An isoleucine sits on a helix between two glutamates, one turn from each, giving this charged site a greasy centre. It belongs to the target, an Arc family DNA-binding protein from Gluconobacter, and the binder is a nanobody. Nothing here is measured: structures and effects on binding alike are computed.

Target sequence: MADEDRYTRITLRIPKELTALLKAAADDSSHSMNAEIVQRLEQSFHNDAFIEVNDDMAEVNLTLAMDMFEWKKEILDSVENDPAATEIEKAIASHEFDKAQRHMRSLFSAVRLSAPLKAELAKRKIR

Starting nanobody: QVQLVESGGGLVQPGRSLRLSCAASGYRVSHFEHAWYRQAPGKQRELVASIYGIGRTNYADSVKGRFTISRDNGKNTVYLQMNSLKPEDTAVYYCNVADGLYWGQGTQVTVSS

Predicted starting complex, target first:
């Protein structure tokens, strides 16, 4: 069987800014544009597979991050409704909430969701 | 205006103890996450201990069992009790709130014979 049949031709529309970045990276690596693109696509799928192999720890980390997010949300709501709270305290609570939300969202992008975790997320109504 | 003022640093012999204080003003410490960081010359600032919620704590492996973070809501102050000090603990110690939103100016701890 001919190994040359492993290749498929496709046509892509790529934003000019991204094309410029790919060109610069290809030049730095002494690659053609095609070789640079293929390498980056391959690395992306390898990164996905690595994340899936670590699913049990990733689900634990996401669950802990979800708990922290909900707790920071409760603090923010409490501070915003507290007549004694200062604008400084509201800003601190908002910052802590935003950080917890970003952390939780970053772990979402790294996790292949199991059915139990999907059910837990639906129950928590995360924004 | 938020102000965090660290105190309690100094020069001590290995094996001795120090207690650092972080006096906060402009907000109530009981609501928010606090941490101690340290920075040795030529190194990046590293997390030492944090306290949040109703008193949950977290420690760097290098200090676990030797250091204790705590707070006194009545005095609006966060503490770091440092026992069994080693030369490796030599650094400027910084208090912060909300993981770096506000920082104190730091207090020097030097552990040397």
């Amino acid at each position: 069987m001919a190994d040359e049949d492993r290749y498929t031709r496709i046509t892509l529309r790529i934003p000019k800014e991204l094309t410029a970045l790919l060109k610069a990276a290809a030049d730095d690596s002494s690659h053609s544009m095609n070789a640079e693109i293929v390498q980056r696509l391959e690395q992306s799928f390898h990164n996905d597979a690595f994340i899936e192999v670590n699913d049990d720890m990733a689900e634990v980390n996401l669950t802990l991050a979800m708990d922290m997010f909900e707790w920071k949300k409760e603090i923010l709501d409490s501070v915003e409704n507290d007549p004694a709270a200062t604008e400084i305290e509201k800003a601190i609570a908002s910052h802590e909430f935003d950080k917890a939300q970003r952390h939780m969202r970053s772990l979402f992008s790294a996790v292949r969701l199991s059915a139990p975790l999907k059910a837990e997320l639906a129950k928590r109504k995360i924004r | 205006q938020v102000q965090l003022v660290e105190s309690g640093g100094g020069l001590v012999q290995p094996g001795r103890s120090l207690r650092l204080s972080c006096a906060a003003s402009g907000y109530r410490v009981s609501h928010f996450e606090h941490a101690w960081y340290r920075q040795a010359p030529g190194k990046q600032r590293e997390l030492v201990a944090s306290i949040y919620g109703i008193g949950r704590t977290n420690y760097a492996d290098s200090v676990k069992g030797r250091f204790t973070i705590s707070r006194d809501n009545g005095k609006n102050t966060v503490y770091l009790q440092m026992n069994s000090l080693k030369p490796e603990d030599t650094a400027v110690y910084y208090c912060n709130v909300a993981d770096g939103l506000y920082w104190g100016q730091g207090t020097q701890v030097t552990v040397s014979s």

Numbering runs sequentially along each chain, not by an antibody scheme. The central isoleucine is target I92, initially surrounded by binder Y27, F32, L101 and Y102. Further out, binder R28 forms salt bridges with target D82 and E89, binder E33 with target K72, and binder D99 with target K99. Each step modifies the current lead, the best design so far, and is judged against it.

## Step 1: Y27G

Y27G sharply decreases predicted affinity. This CDR1 tyrosine lies against target E89 and I92, and with glycine the nanobody has no reliable modelled position. Losing the ring and loosening the backbone could both contribute. The starting design remains the current lead.

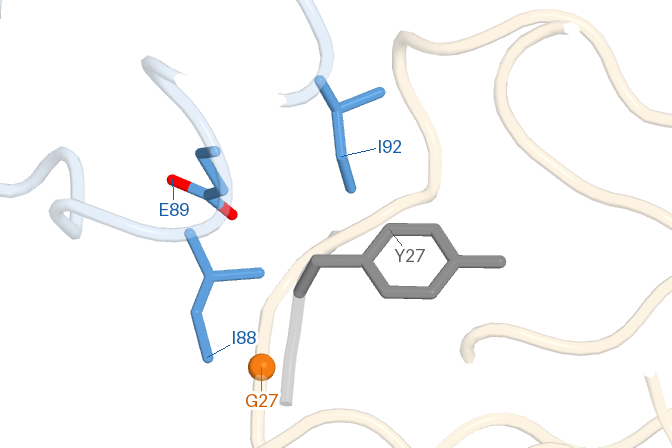
Y27G laid onto the earlier pose, with the old side chain gray, the new residue orange and target I88, E89 and I92 blue. Each close-up shows one of several predicted models, with close polar atoms joined by dashes; the text follows the consensus of the predictions, so the two can differ.

## Step 2: I54F+L101A

With I54F+L101A, predicted affinity decreases greatly. Binder I54, in CDR2, has no steady partner, whereas L101, in CDR3, rests on target I92 and H95. Shortening the leucine is a natural suspect, but the variant cannot be placed confidently and the substitutions are not separated. Neither is kept.

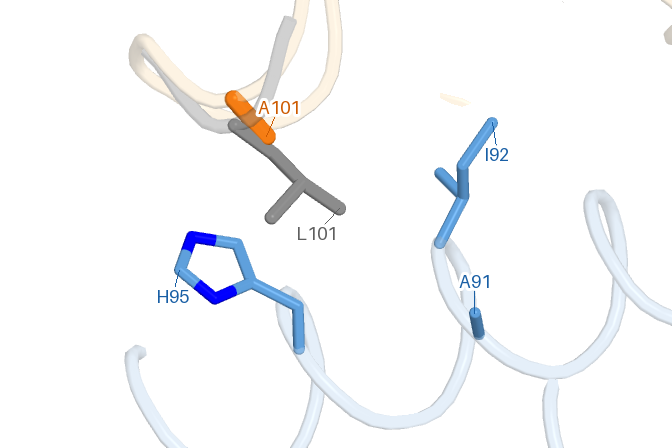
L101A beside target A91, I92 and H95.

## Step 3: E33D

E33D increases predicted affinity and enters the current lead. The shorter CDR1 acid keeps the salt bridge to target K72 and the backbone hydrogen bond to target E96, and now packs against E96 despite their like charges.

Elsewhere, binder G26 gains a backbone hydrogen bond to target T86, binder H31 meets target I75, and binder I54 replaces Y52 against target W71. Removing one methylene seems to let the loops settle differently.

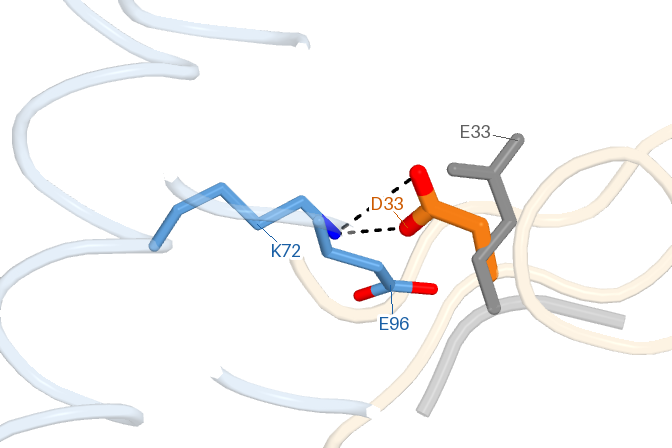
E33D with target K72 and E96.

## Step 4: Y27I

Predicted affinity decreases with Y27I, so tyrosine stays. Isoleucine still touches target E89 but misses I92. Backbone hydrogen bonds to target T86 and H95 also disappear, as does binder L101's contact with I92. A branched aliphatic side chain apparently cannot replace the ring's reach.

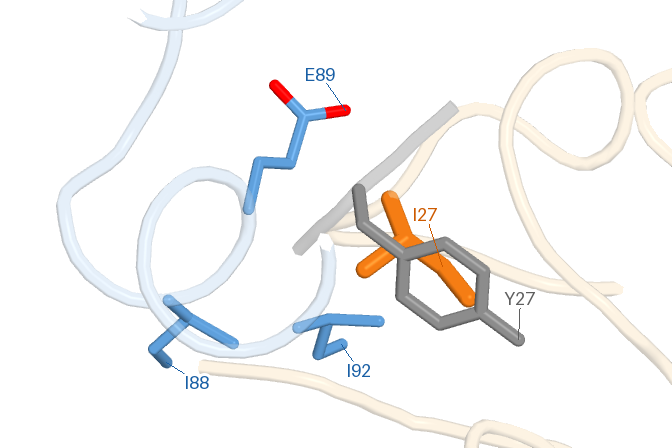
Y27I next to target I88, E89 and I92.

## Step 5: L101G

L101G decreases predicted affinity and is set aside. Glycine gives up the leucine's packing against target I92 and H95, and binder A98 loses contact with target E96. This lone substitution suggests that nonpolar bulk matters here, supporting the suspicion from step 2.

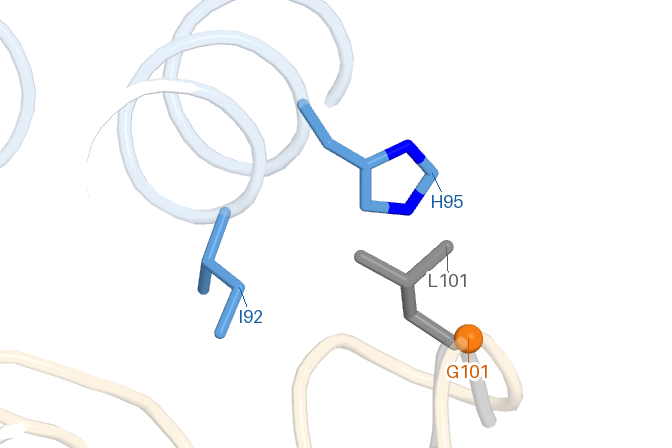
L101G with target I92 and H95.

## Step 6: V97I+Y102D

The CDR3 pair V97I+Y102D brings a decrease in predicted affinity and is dropped. Binder I97 packs against target I92, which valine only grazed, but D102 loses the tyrosine's hold on that residue. Aspartate probably suits this greasy spot poorly, though its effect is not isolated.

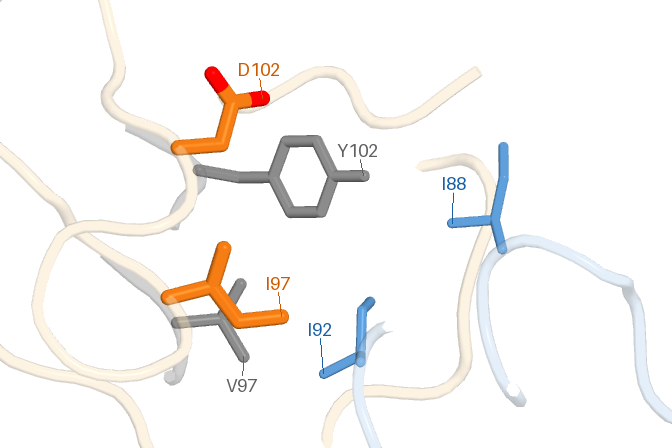
V97I+Y102D near target I88 and I92.

## Step 7: D33E+Y52R+D99Y

For D33E+Y52R+D99Y, predicted affinity decreases steeply, and the current lead stands. The substitutions undo step 3, put a charge where binder Y52 touches target M68, and remove the acid paired with target K99. No dependable pose emerges to show how the cost is shared.

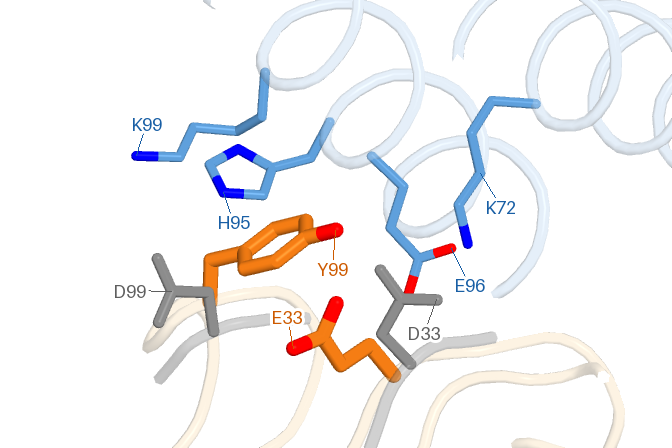
D99Y and D33E with target K72, H95, E96 and K99.

## Step 8: I54R

I54R leaves predicted affinity about the same and is not adopted. Arginine's long side chain preserves the packing against target W71 and adds a hydrogen bond to the backbone of target D67. The cost of restraining a flexible, charged residue may offset that bond.

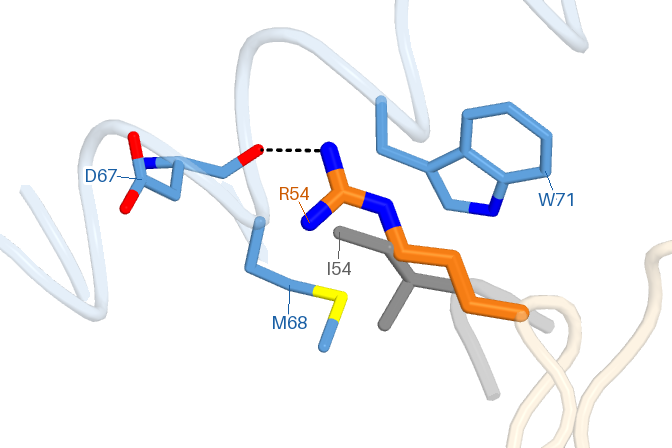
I54R beside target D67, M68 and W71.

## Step 9: G53S+I54R

Predicted affinity increases with G53S+I54R, and both are carried forward. Binder S53 hydrogen-bonds to target W71, which glycine hardly reached. Binder R54 lies against W71 and now forms a salt bridge with target D67, although binder H31 slips off target I75. Comparison with step 8 points to serine as the difference, acting directly or by helping to position the arginine.

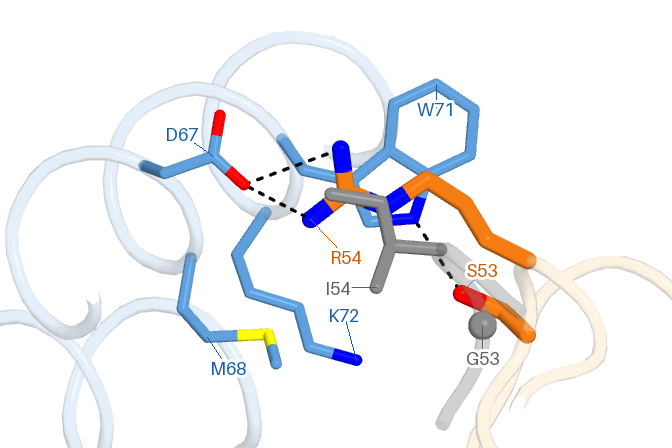
G53S+I54R with target D67, M68, W71 and K72.

## Step 10: G26H+H31L+Y102M

G26H+H31L+Y102M increases predicted affinity and becomes the current lead. Binder H26 retains the backbone hydrogen bond to target T86 and adds packing against target I88. Binder L31 settles on target I75, which histidine only brushed, and binder F32 joins it there. Binder M102 takes over the tyrosine's contact with target I92. Fuller coverage of the isoleucines is a plausible cause, but no single substitution can claim the credit.

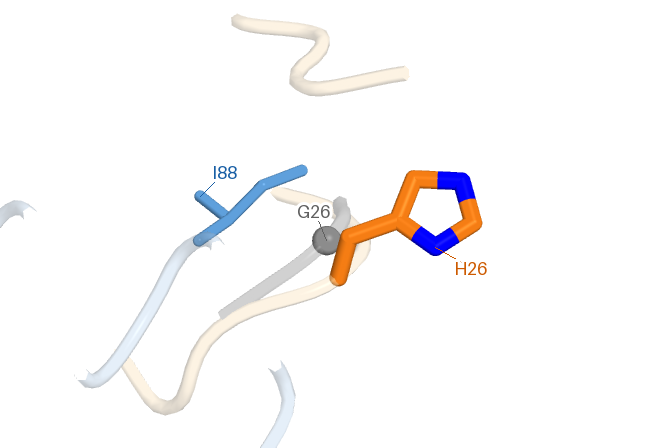
G26H beside target I88.

## Step 11: R28L+D33E

A large decrease in predicted affinity follows R28L+D33E, which is discarded. Leucine cannot reproduce the CDR1 arginine's salt bridges to target D82 and E89, and the variant finds no convincing pose. The lost charge likely matters, but glutamate at binder position 33 is already the less favored acid.

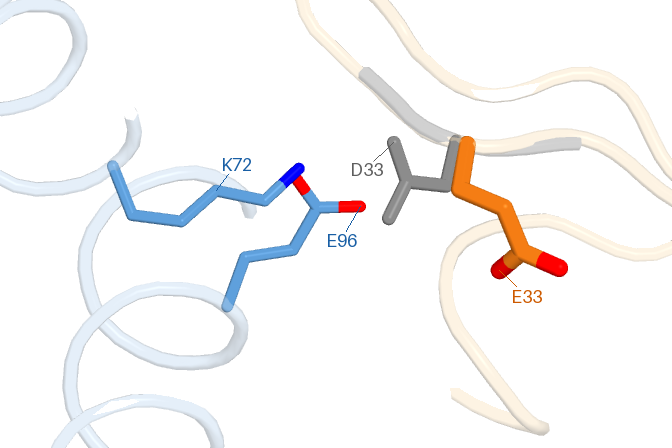
D33E laid onto the earlier pose, with target K72 and E96.

## Step 12: Y27F+L31V

Y27F+L31V decreases predicted affinity and is not kept. Binder F27 preserves the ring's contacts with target I88, E89 and I92. The shorter V31 only skims target I75, and binder F32 loses I75 too. The contacts implicate valine, although a role for the tyrosine hydroxyl remains possible.

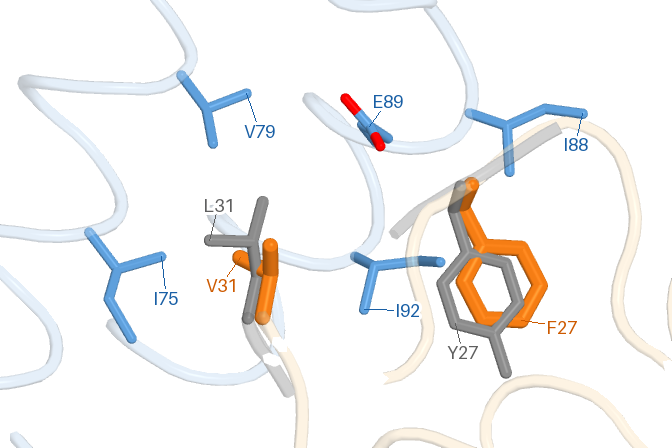
Y27F+L31V with target I75, V79, I88, E89 and I92.

## Step 13: L31W

With L31W, predicted affinity decreases sharply, so leucine stays. Leucine fits against target I75, whereas tryptophan leaves the nanobody's placement uncertain. Its rigid double ring may be too large for the space. Together with step 12, this suggests a preference for intermediate size.

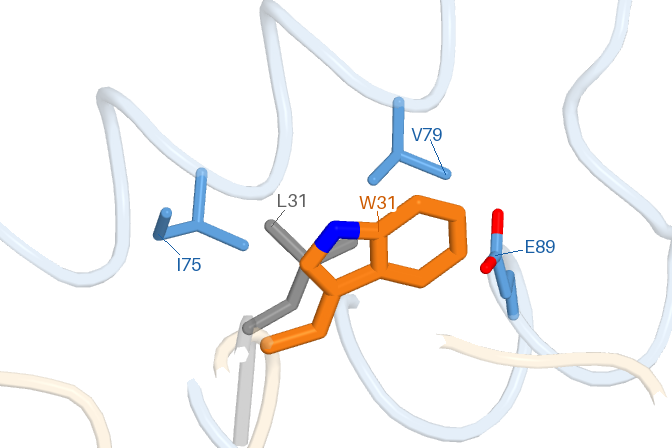
L31W laid onto the earlier pose, near target I75, V79 and E89.

## Step 14: Y52E

Predicted affinity is essentially unchanged by Y52E, and the current lead keeps tyrosine. By now this CDR2 residue only grazes target M68, and glutamate does likewise. Such a marginal contact probably explains why very different chemistry is tolerated.

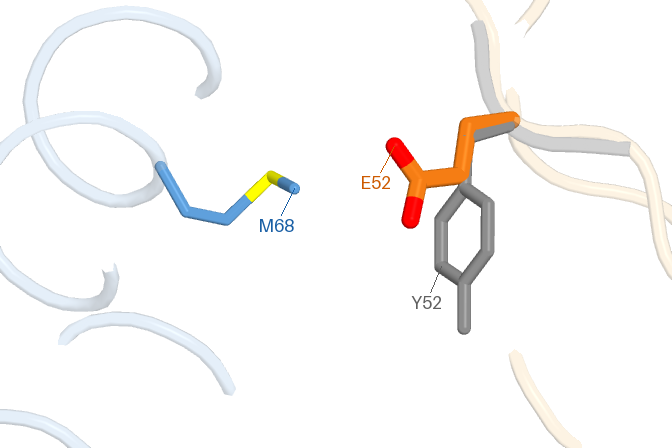
Y52E beside target M68.

## Step 15: D33K+M102V

D33K+M102V greatly decreases predicted affinity and is rejected. Lysine puts a positive charge where binder D33 pairs with target K72, while valine shortens the side chain resting on target I92. Repulsion from K72 is a reasonable guess, but without a trustworthy pose or separate variants the cause stays open.

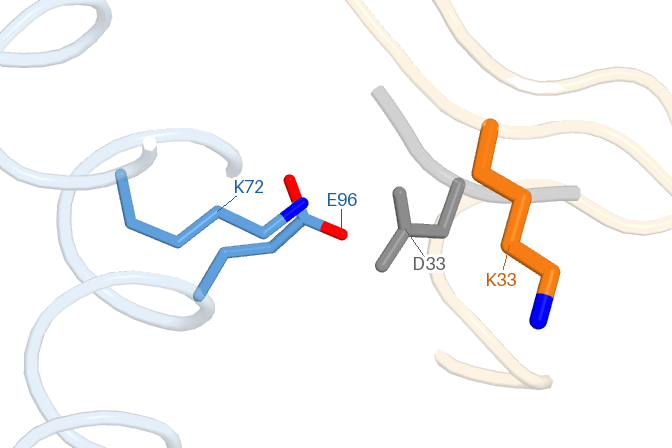
D33K with target K72 and E96.

## Step 16: D99F

After D99F, predicted affinity holds roughly steady, and aspartate is retained. Phenylalanine gives up the CDR3 salt bridge and scarcely reaches target K99, while binder R28 loses its packing against target E89. The contacts do not explain why this costs so little; perhaps water competes well for that ion pair.

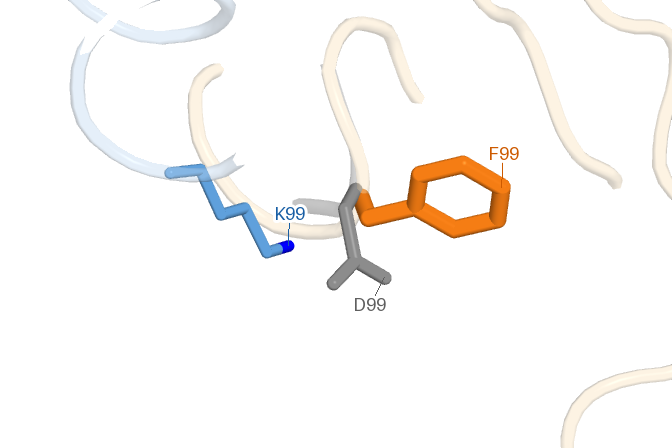
D99F beside target K99.

## The resulting design

The best design is the one from step 10, carrying G26H+H31L+E33D+G53S+I54R+Y102M. Its predicted affinity is far higher than the starting nanobody's, and its interface is modelled with confidence.

Final sequence: QVQLVESGGGLVQPGRSLRLSCAASHYRVSLFDHAWYRQAPGKQRELVASIYSRGRTNYADSVKGRFTISRDNGKNTVYLQMNSLKPEDTAVYYCNVADGLMWGQGTQVTVSS

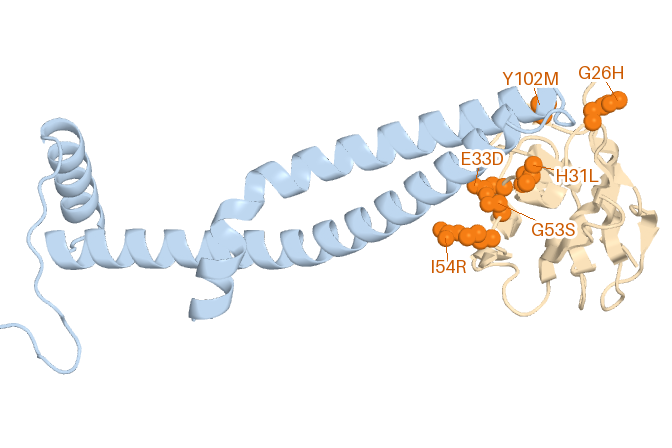
The whole final complex, with the target pale blue, the binder pale orange and side chains that differ from the start as orange spheres.

## What this target wants

The predictions favor nonpolar cover for the target's isoleucines. Binder Y27, F32, V97, L101 and M102 surround target I92, with the clearest evidence for a ring at 27 and leucine's bulk at 101. Binder H26 and Y27 cover target I88, while a medium-sized leucine at binder position 31 joins F32 on target I75.

Around that core, the predictions favor matched polar partners: binder R28 for target D82 and E89, a short acid at binder position 33 for target K72, and binder S53 with R54 for target W71 and D67. Binder positions 52 and 99 appear more forgiving.

On the binder, the predictions argue against shrinking 27 or 101 and against tryptophan at 31. Less certainly, since these substitutions come only in combinations, they also discourage valine at 31, aspartate at 102, removing the charge at 28 and reversing it at 33.